The target is a bacterial aminotransferase class III-fold pyridoxal phosphate-dependent enzyme, possibly a single domain of it.

Target sequence: MGRTGKWFAHQWADIVPDVMTLAKGLAGGLPIPRPPAEIEPGADAVAVLAGRARVMTVSGEDATRPFVEGARQALDVARRRGIRIAVLKEGSPSCGSGYVYDGSFSGRRLPGVGVTARLLAEAGVRVFSEHQWAEAAACLARLEAGDGV

Starting minibinder: QDWVIFLDKNNGGKLKAYILNPSDYKEAIKILYKLAKDRGYVPTPSYKEVDGELEIIIEKNDKKKSQ

Here is the predicted structure of the unmutated complex.
């Protein structure tokens, strides 16, 4: 049965439990890095992707491989689906698009991008942060009207 | 910190999104809500798994019955 649609915030609250059930299944099938991590001091996403630098956890473990693999998996999804626009969490070593942390686990920020954001941008995907959702929406509207981004 | 929202422009007037990293889905859903509201997409979102990814579809409701 079709429903006359008005979009209400409560409708999104109704789908969260079902989305979380699907999300739990997906997480069970894919490794997901958990500990806080930063690109090591003095390095950037380009160096990490080139194998010249590392992503380190707060406990001192080398997390480079899962971050690079996660970035490549995200790029693969974007290519398979013809994705032109991504909205990413800000500030992480994978997804920062305006800044990353400096590798000291002190909260100090540097201009920069995470490894996933870098790979997506190199592939021509327009990358926006969680704080730029309005800009992402404007970009989508231009694509829907037939303009290039 | 590691969620990603992909927006698919080839959806025939629907907003399609793919969310990666299930640990932060609530945060990503809130961002999608703001984006959809700003663009005038109205209907109840639907969701499913497609090729191991969470697909969320938000359709415009134009008050004309779909055939």
């Amino acid at each position: 049965m079709g429903r006359t649609g008005k979009w209400f915030a409560h409708q999104w609250a109704d789908i969260v439990p079902d989305v979380m059930t699907l999300a739990k299944g997906l997480a069970g099938g894919l490794p997901i890095p958990r500990p806080p991590a930063e690109i090591e001091p003095g390095a950037d996403a380009v160096a990490v992707l080139a194998g010249r630098a590392r992503v380190m956890t707060v406990s001192g473990e080398d997390a480079t491989r899962p971050f690079v693999e996660g970035a490549r998996q995200a790029l693969d999804v974007a290519r398979r689906r013809g994705i032109r626009i991504a909205v990413l969490k800000e500030g992480s070593p994978s997804c920062g698009s305006g800044y990353v942390y400096d590798g000291s686990f002190s909260g100090r920020r540097l201009p920069g991008v995470g490894v996933t954001a870098r790979l997506l941008a190199e592939a021509g995907v327009r990358v926006f942060s969680e704080h730029q959702w309005a800009e992402a929406a404007a970009c989508l509207a231009r694509l829907e009207a037939g303009d290039g981004v | 910190q590691d969620w990603v929202i992909f927006l698919d422009k080839n959806n025939g007037g629907k907003l399609k999104a793919y969310i990666l990293n299930p640990s932060d889905y609530k945060e990503a859903i809130k961002i999608l809500y703001k984006l959809a509201k700003d663009r005038g997409y109205v209907p109840t979102p639907s969701y499913k798994e497609v090729d191991g990814e969470l697909e969320i579809i938000i359709e415009k409701n134009d008050k004309k019955k779909s055939q």

Every structure and every effect on binding described here comes from computation, not experiment.

The predicted outcome of P22A with E53I is an improvement in engagement of the target. In a binder loop, A22 gives up the proline's contact with target A23. On the fourth strand, I53 still lies against target V77 but loses the glutamate's salt bridges to target R80 and R81. A nonpolar neighbor may suit V77 well enough to offset those exposed charge pairs, though either mutation could be responsible. Binder N21 also gains a hydrogen bond to the backbone of target G70. This mutant becomes the template.

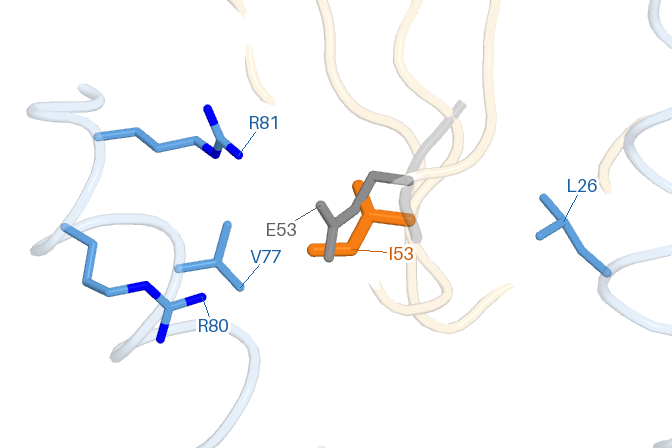
E53I near target V77, R80 and R81, with the old side chain gray, the new one orange and target residues blue. Throughout, dashed lines are the polar contacts of just the one model drawn; the text follows the consensus of the predictions, so the two can differ.

D8A with L54E pushes predicted binding downward. A8 only grazes target I83, which the aspartate rested against. E54 leaves the leucine's place against target L22 and L26 and meets V19 instead, and the binder shifts. Putting a charge among these hydrophobic side chains is a plausible cost, but it cannot be separated from the effect of A8. The template is unchanged.

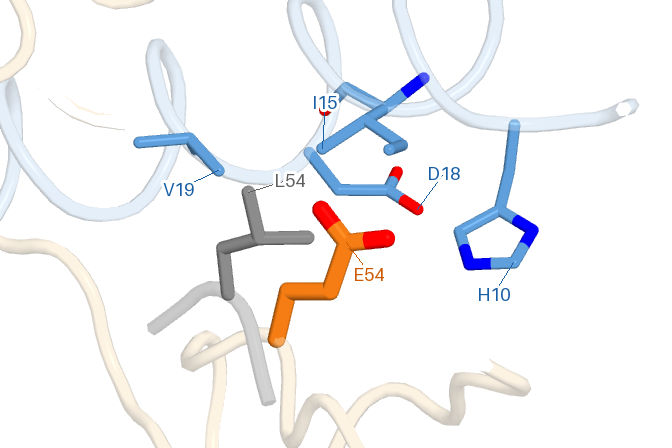
L54E with target I15, D18 and V19, the old binder overlaid on the new pose.

In the N11H/K26Y mutant, computed target binding is about preserved. Binder loop position 11 makes no lasting contact as either residue. On the helix, Y26 keeps the lysine's contact with target M20 and extends to V16. The extra aromatic surface brings no evident benefit, and neither mutation is kept.

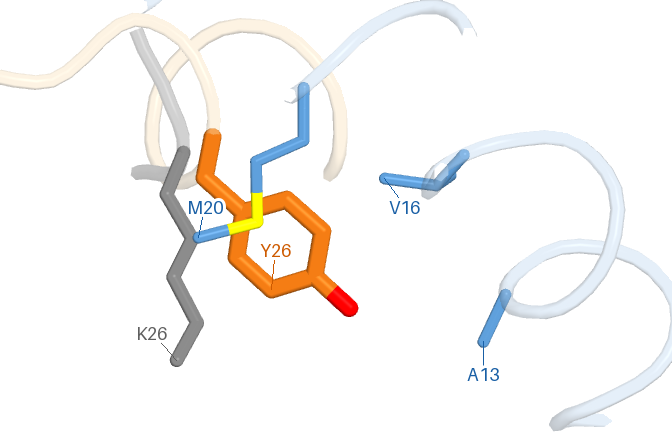
K26Y beside target V16 and M20.

When Q1M and L35W are introduced into the template, modelled binding holds roughly steady. The binder's first residue only brushes target K89 before and after. W35, on the helix, retains the leucine's contact with target W133 and adds A137. This site evidently has room for a large ring, but the pair gains nothing and is set aside.

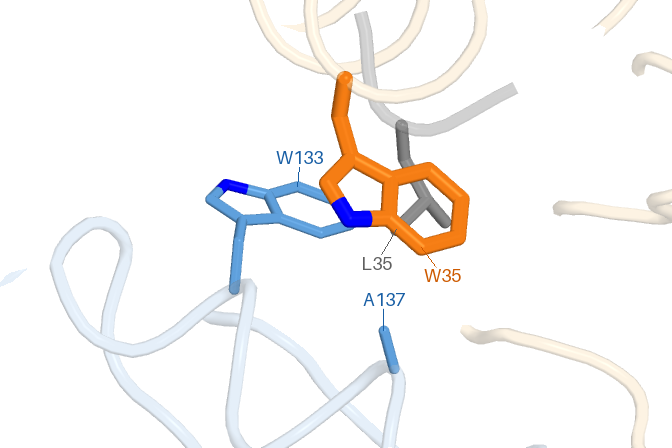
L35W against target W133 and A137.

The W3S and L7M changes seem to hurt predicted binding badly. Both are on the binder's first strand, which pairs with the target strand around I85 and V87. M7 keeps the leucine's backbone hydrogen bond and side-chain contact with target I85. S3, however, hardly reaches the surface that the tryptophan covers across target V87, L88, K89 and E130. Losing that broad ring is the likelier cause, and binder E27 loses its salt bridge to target K89 as well. The template stands.

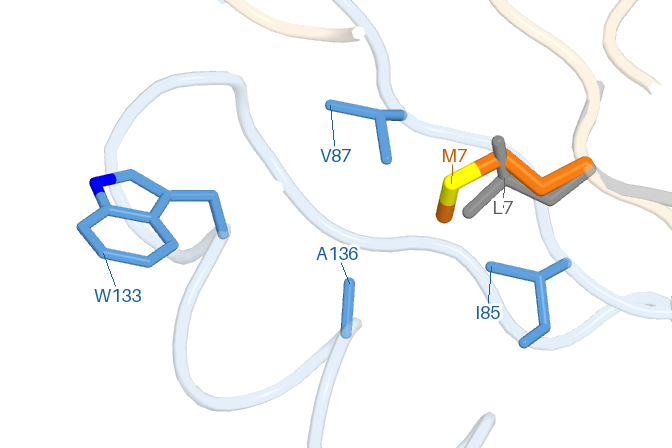
L7M with target I85, V87, W133 and A136.

With I5F and Y33M, the binder is expected to bind far less tightly. F5 keeps the first strand's backbone hydrogen bond to target V87, but its side chain lies on V87 where the isoleucine met W133. On the helix, Y33 spans target W12, I15 and V16, whereas M33 reaches only I15. A poorly fitting ring at position 5, a missing ring at position 33, or both could explain the loss. Neither is carried forward.

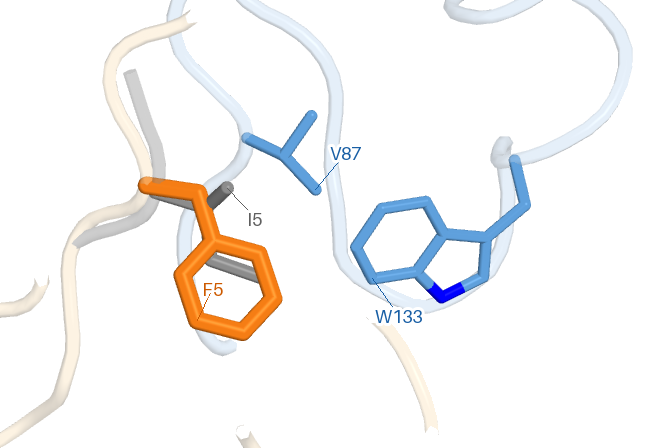
I5F near target V87 and W133.

For Q1W with E49I, the computed outcome is a loss of target engagement. W1 finds target F67, where the glutamine had only glancing contacts nearby. On the third strand, I49 adds target L22 to the glutamate's contact with L26. Elsewhere, hydrogen bonds from binder Y18 to target R81 and from binder N21 to target G70 disappear. The mutated side chains both gain hydrophobic contact, so their own interactions do not explain the decline. The template is retained.

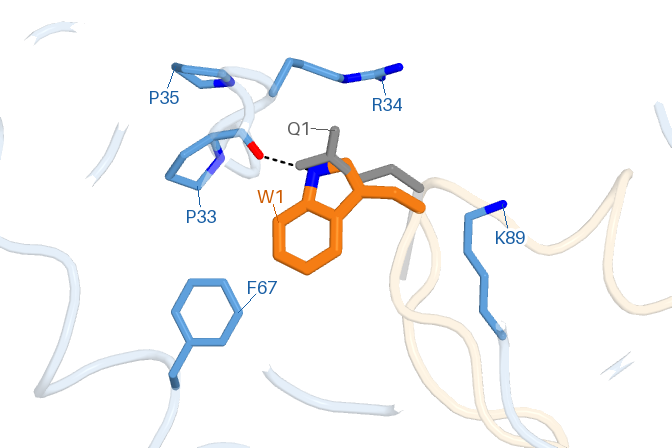
Q1W with target R34, P35, F67 and K89.

W3A with L35Y drives predicted binding sharply downward. Y35 touches target W133 and A137, just as the tolerated W35 does. A3 loses the tryptophan's contacts with target V87, L88 and E130 and scarcely meets K89. New hydrogen bonds from binder Q1 do not compensate. Both small replacements of W3 accompany large losses, which points to this ring as an anchor. The mutant is dropped.

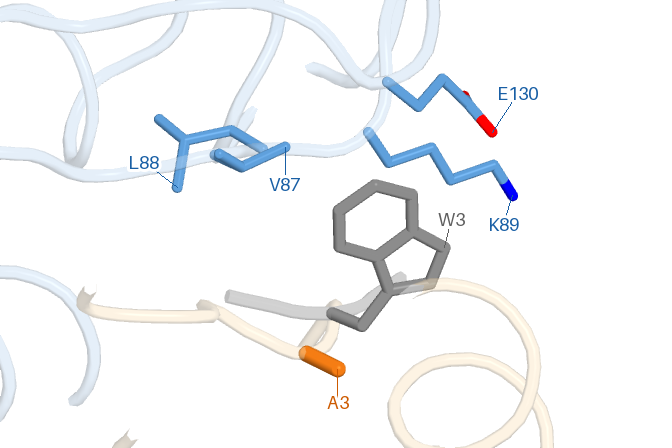
W3A facing target V87, L88, K89 and E130.

In the F6P/E49R mutant, predicted target binding is greatly diminished, and no reliable pose emerges. In the template, F6 projects from the first strand into a hydrophobic pocket of target A74, V77, A78, I83, A86 and L120, while E49 touches target L26. Proline cannot fill that pocket as a phenyl ring does, and it lacks the backbone NH that supports a regular strand. It is the stronger suspect, although a contribution from R49 cannot be excluded. Neither mutation is kept.

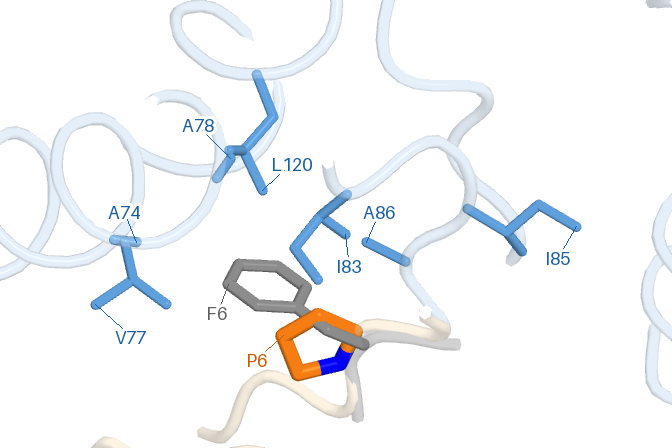
F6P with the pocket around target A74, V77, I83, A86 and L120.

When I5S and R39Y enter the template, modelled binding declines steeply, and the binder cannot be placed with confidence. I5 normally pairs with the backbone of target V87 and leans on W133. Serine is small, polar and less inclined to form a strand. R39, on the helix, rests on target A137 and makes a salt bridge with E144 that tyrosine cannot reproduce. Either loss could matter, and the template stays as it is.

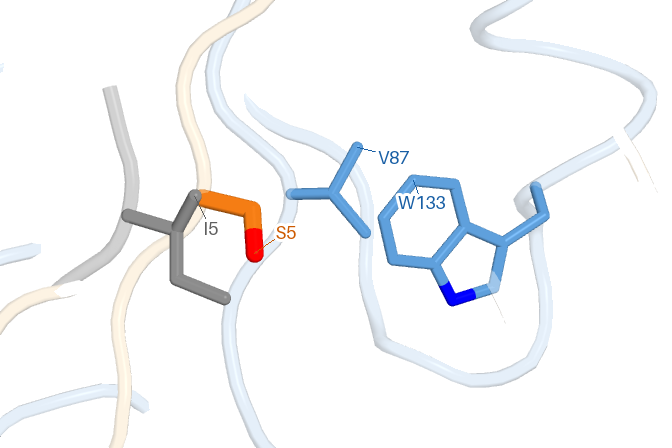
I5S near target V87 and W133.

The K37Y and P45A changes seem to do little to predicted binding. On the helix, Y37 loses the lysine's contact with target W12. In the following loop, A45 trades the proline's contact with target I15 for one with W12, and its freed backbone forms a hydrogen bond with target W7. The binder shifts, and the gains and losses may simply cancel. The pair is not adopted.

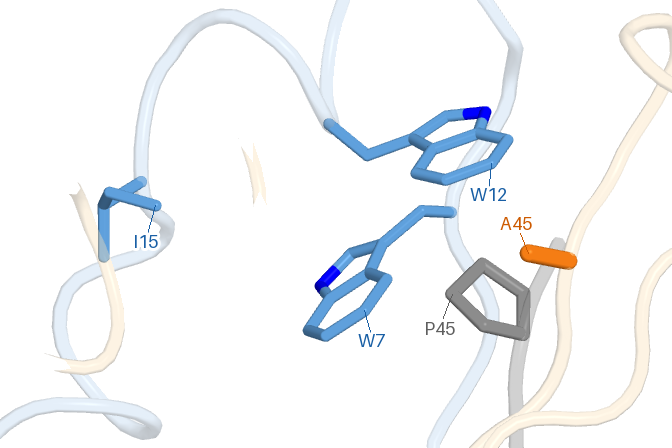
P45A with target W7, W12 and I15.

With V4I and E49P, the binder is expected to bind about as tightly. The slightly longer I4 stays on target L88 and reaches C95, preserving a branched hydrophobic residue in the first strand. P49 touches target L22 as well as L26, suggesting that this position can do without its charge. The hydrogen bond from binder N21 to target G70 is lost here too, so it appears dispensable. The template is unchanged.

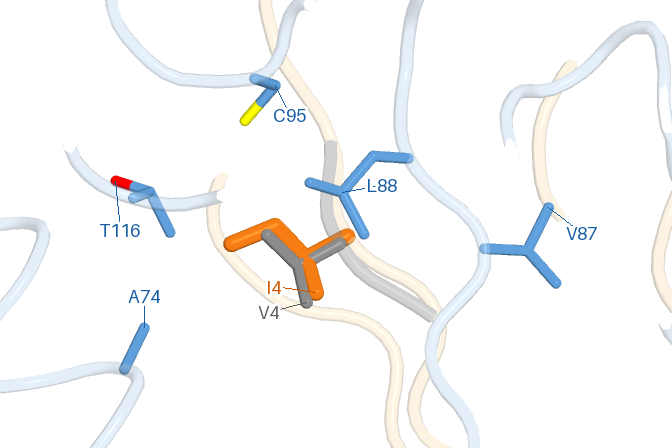
V4I beside target L88 and C95.

The predicted outcome of N11G with L54Y is essentially no change in engagement. Binder position 11 remains without a stable partner. Y54 loses the leucine's contacts with target L22 and L26, and the pose shifts, with binder L7 now meeting target L140. The L54 contacts therefore look replaceable, and their loss alone is unlikely to explain the D8A/L54E result. Neither mutation is retained.

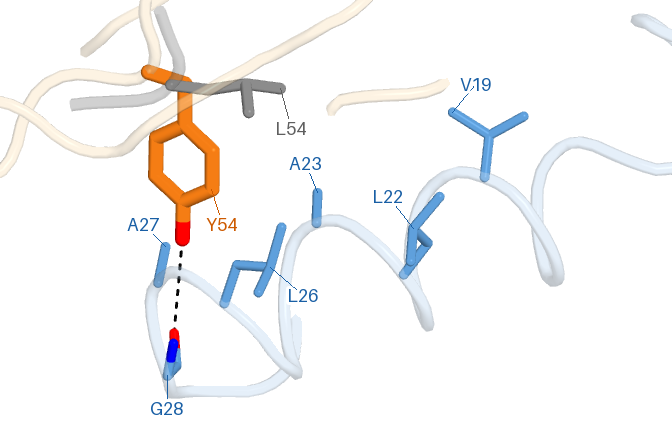
L54Y with target V19, L22, A23 and L26.

L35P with Y47D sends computed binding far downward. P35 still touches target W133, but a proline inside the binder's helix is likely to distort it. On the third strand, Y47 lies across target D18, V19 and L22 and hydrogen-bonds to the D18 backbone. D47 keeps none of this and may be repelled by that target aspartate. The binder shifts, and either mutation could account for the damage. The template stands.

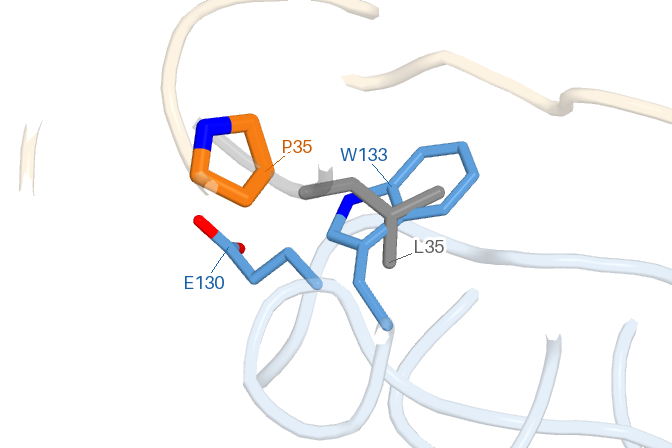
L35P near target E130 and W133, the old binder overlaid on the new pose.

In the D2E/N61D mutant, predicted target binding is enhanced. Just ahead of the first strand, D2 hydrogen-bonds to target S92. The longer E2 instead forms a salt bridge with target R34 and both touches and hydrogen-bonds to target S94. Binder loop position 61 has no persistent contact as either residue. The glutamate's reach is thus the more likely explanation, although an indirect effect of D61 remains possible. This mutant becomes the template.

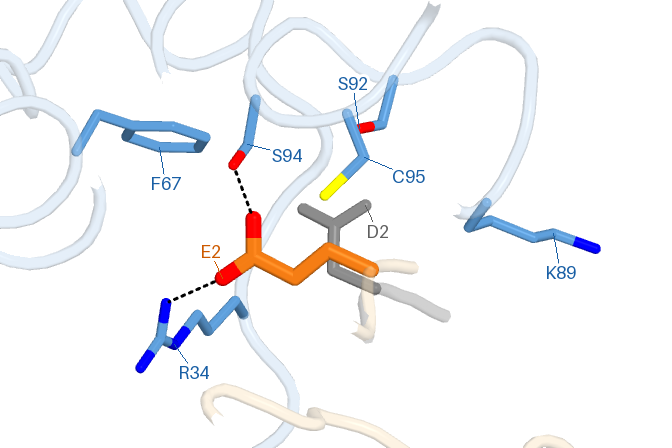
D2E among target R34, K89, S92 and S94.

When L35I and P43N are introduced into the template, modelled binding improves. I35 keeps target W133 and adds A137, while N43, in the loop after the helix, gives up the proline's contact with target W12. Along the helix, binder I29 gains target W12, binder Y33 gains target F8 and binder D38 gains target A137. W35 also reaches A137 without an overall gain, so that contact alone is a weak explanation. The two mutations may instead let the helix settle more favorably. Both are carried forward.

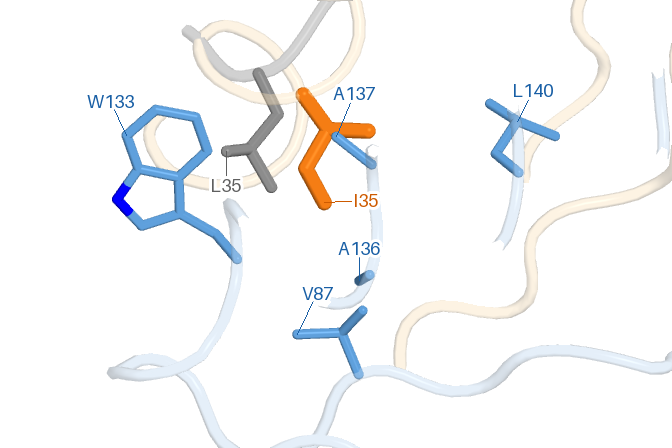
L35I with target W133, A136, A137 and L140, the old binder overlaid on the new pose.

The E27T and E49M changes seem to leave predicted binding about where it is. On the helix, T27 gives up the salt bridge to target K89 but also removes a negative charge close to target E130, and these effects may offset each other. The bridge, lost in several much poorer mutants, is therefore unlikely to be their main problem. M49 spreads from target L26 onto L22 and A23 without evident reward. The template is kept.

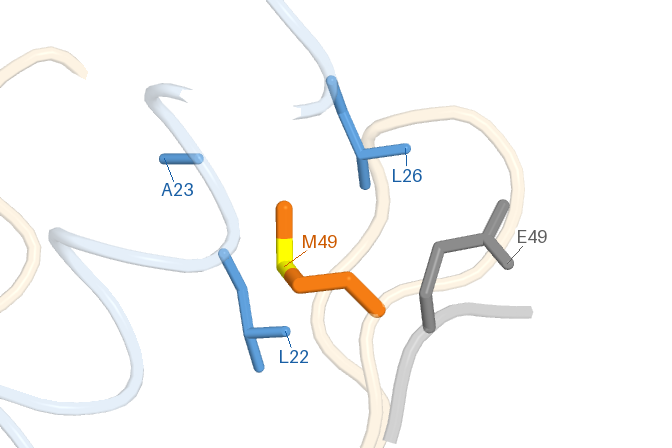
E49M against target L22, A23 and L26.

The best design carries D2E, P22A, L35I, P43N, E53I and N61D. It is predicted to bind far better than the starting binder, and its interface is modelled with confidence.

Final sequence: QEWVIFLDKNNGGKLKAYILNASDYKEAIKILYKIAKDRGYVNTPSYKEVDGILEIIIEKDDKKKSQ

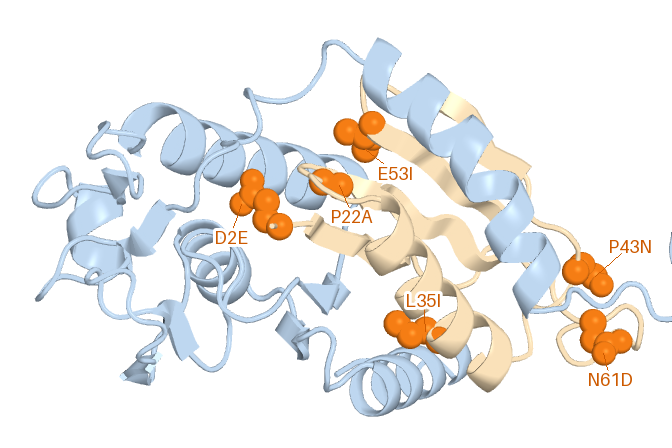
The final complex, with the target pale blue, the binder pale orange and side chains that differ from the start shown as orange spheres.

The predictions favor a binder whose first strand pairs with the target backbone at I85, V87 and K89. That strand appears to need a broad aromatic at position 3 over target V87 to K89 and E130, a branched aliphatic at position 5, and a phenyl ring at position 6 in the pocket around target A74, I83 and L120. The evidence is strongest for W3, though every mutation is tested with a partner. Ahead of the strand, glutamate is favored at position 2, where it retains its hydrogen bond to target S94 in the final model.

Elsewhere, the favored binder keeps Y33 against target W12, I35 against target W133 and A137, R39 paired with target E144, and Y47 across target I15, D18 and V19. Binder position 53 can be nonpolar. Positions 11 and 49 look permissive, and added hydrophobic contact at 1, 26 or 49 brings no predicted gain. The models argue against shrinking the aromatic anchors, placing proline in the pairing strand or within the helix, and introducing acidic side chains at binder positions 47 and 54, near target D18 and the hydrophobic surface beside it.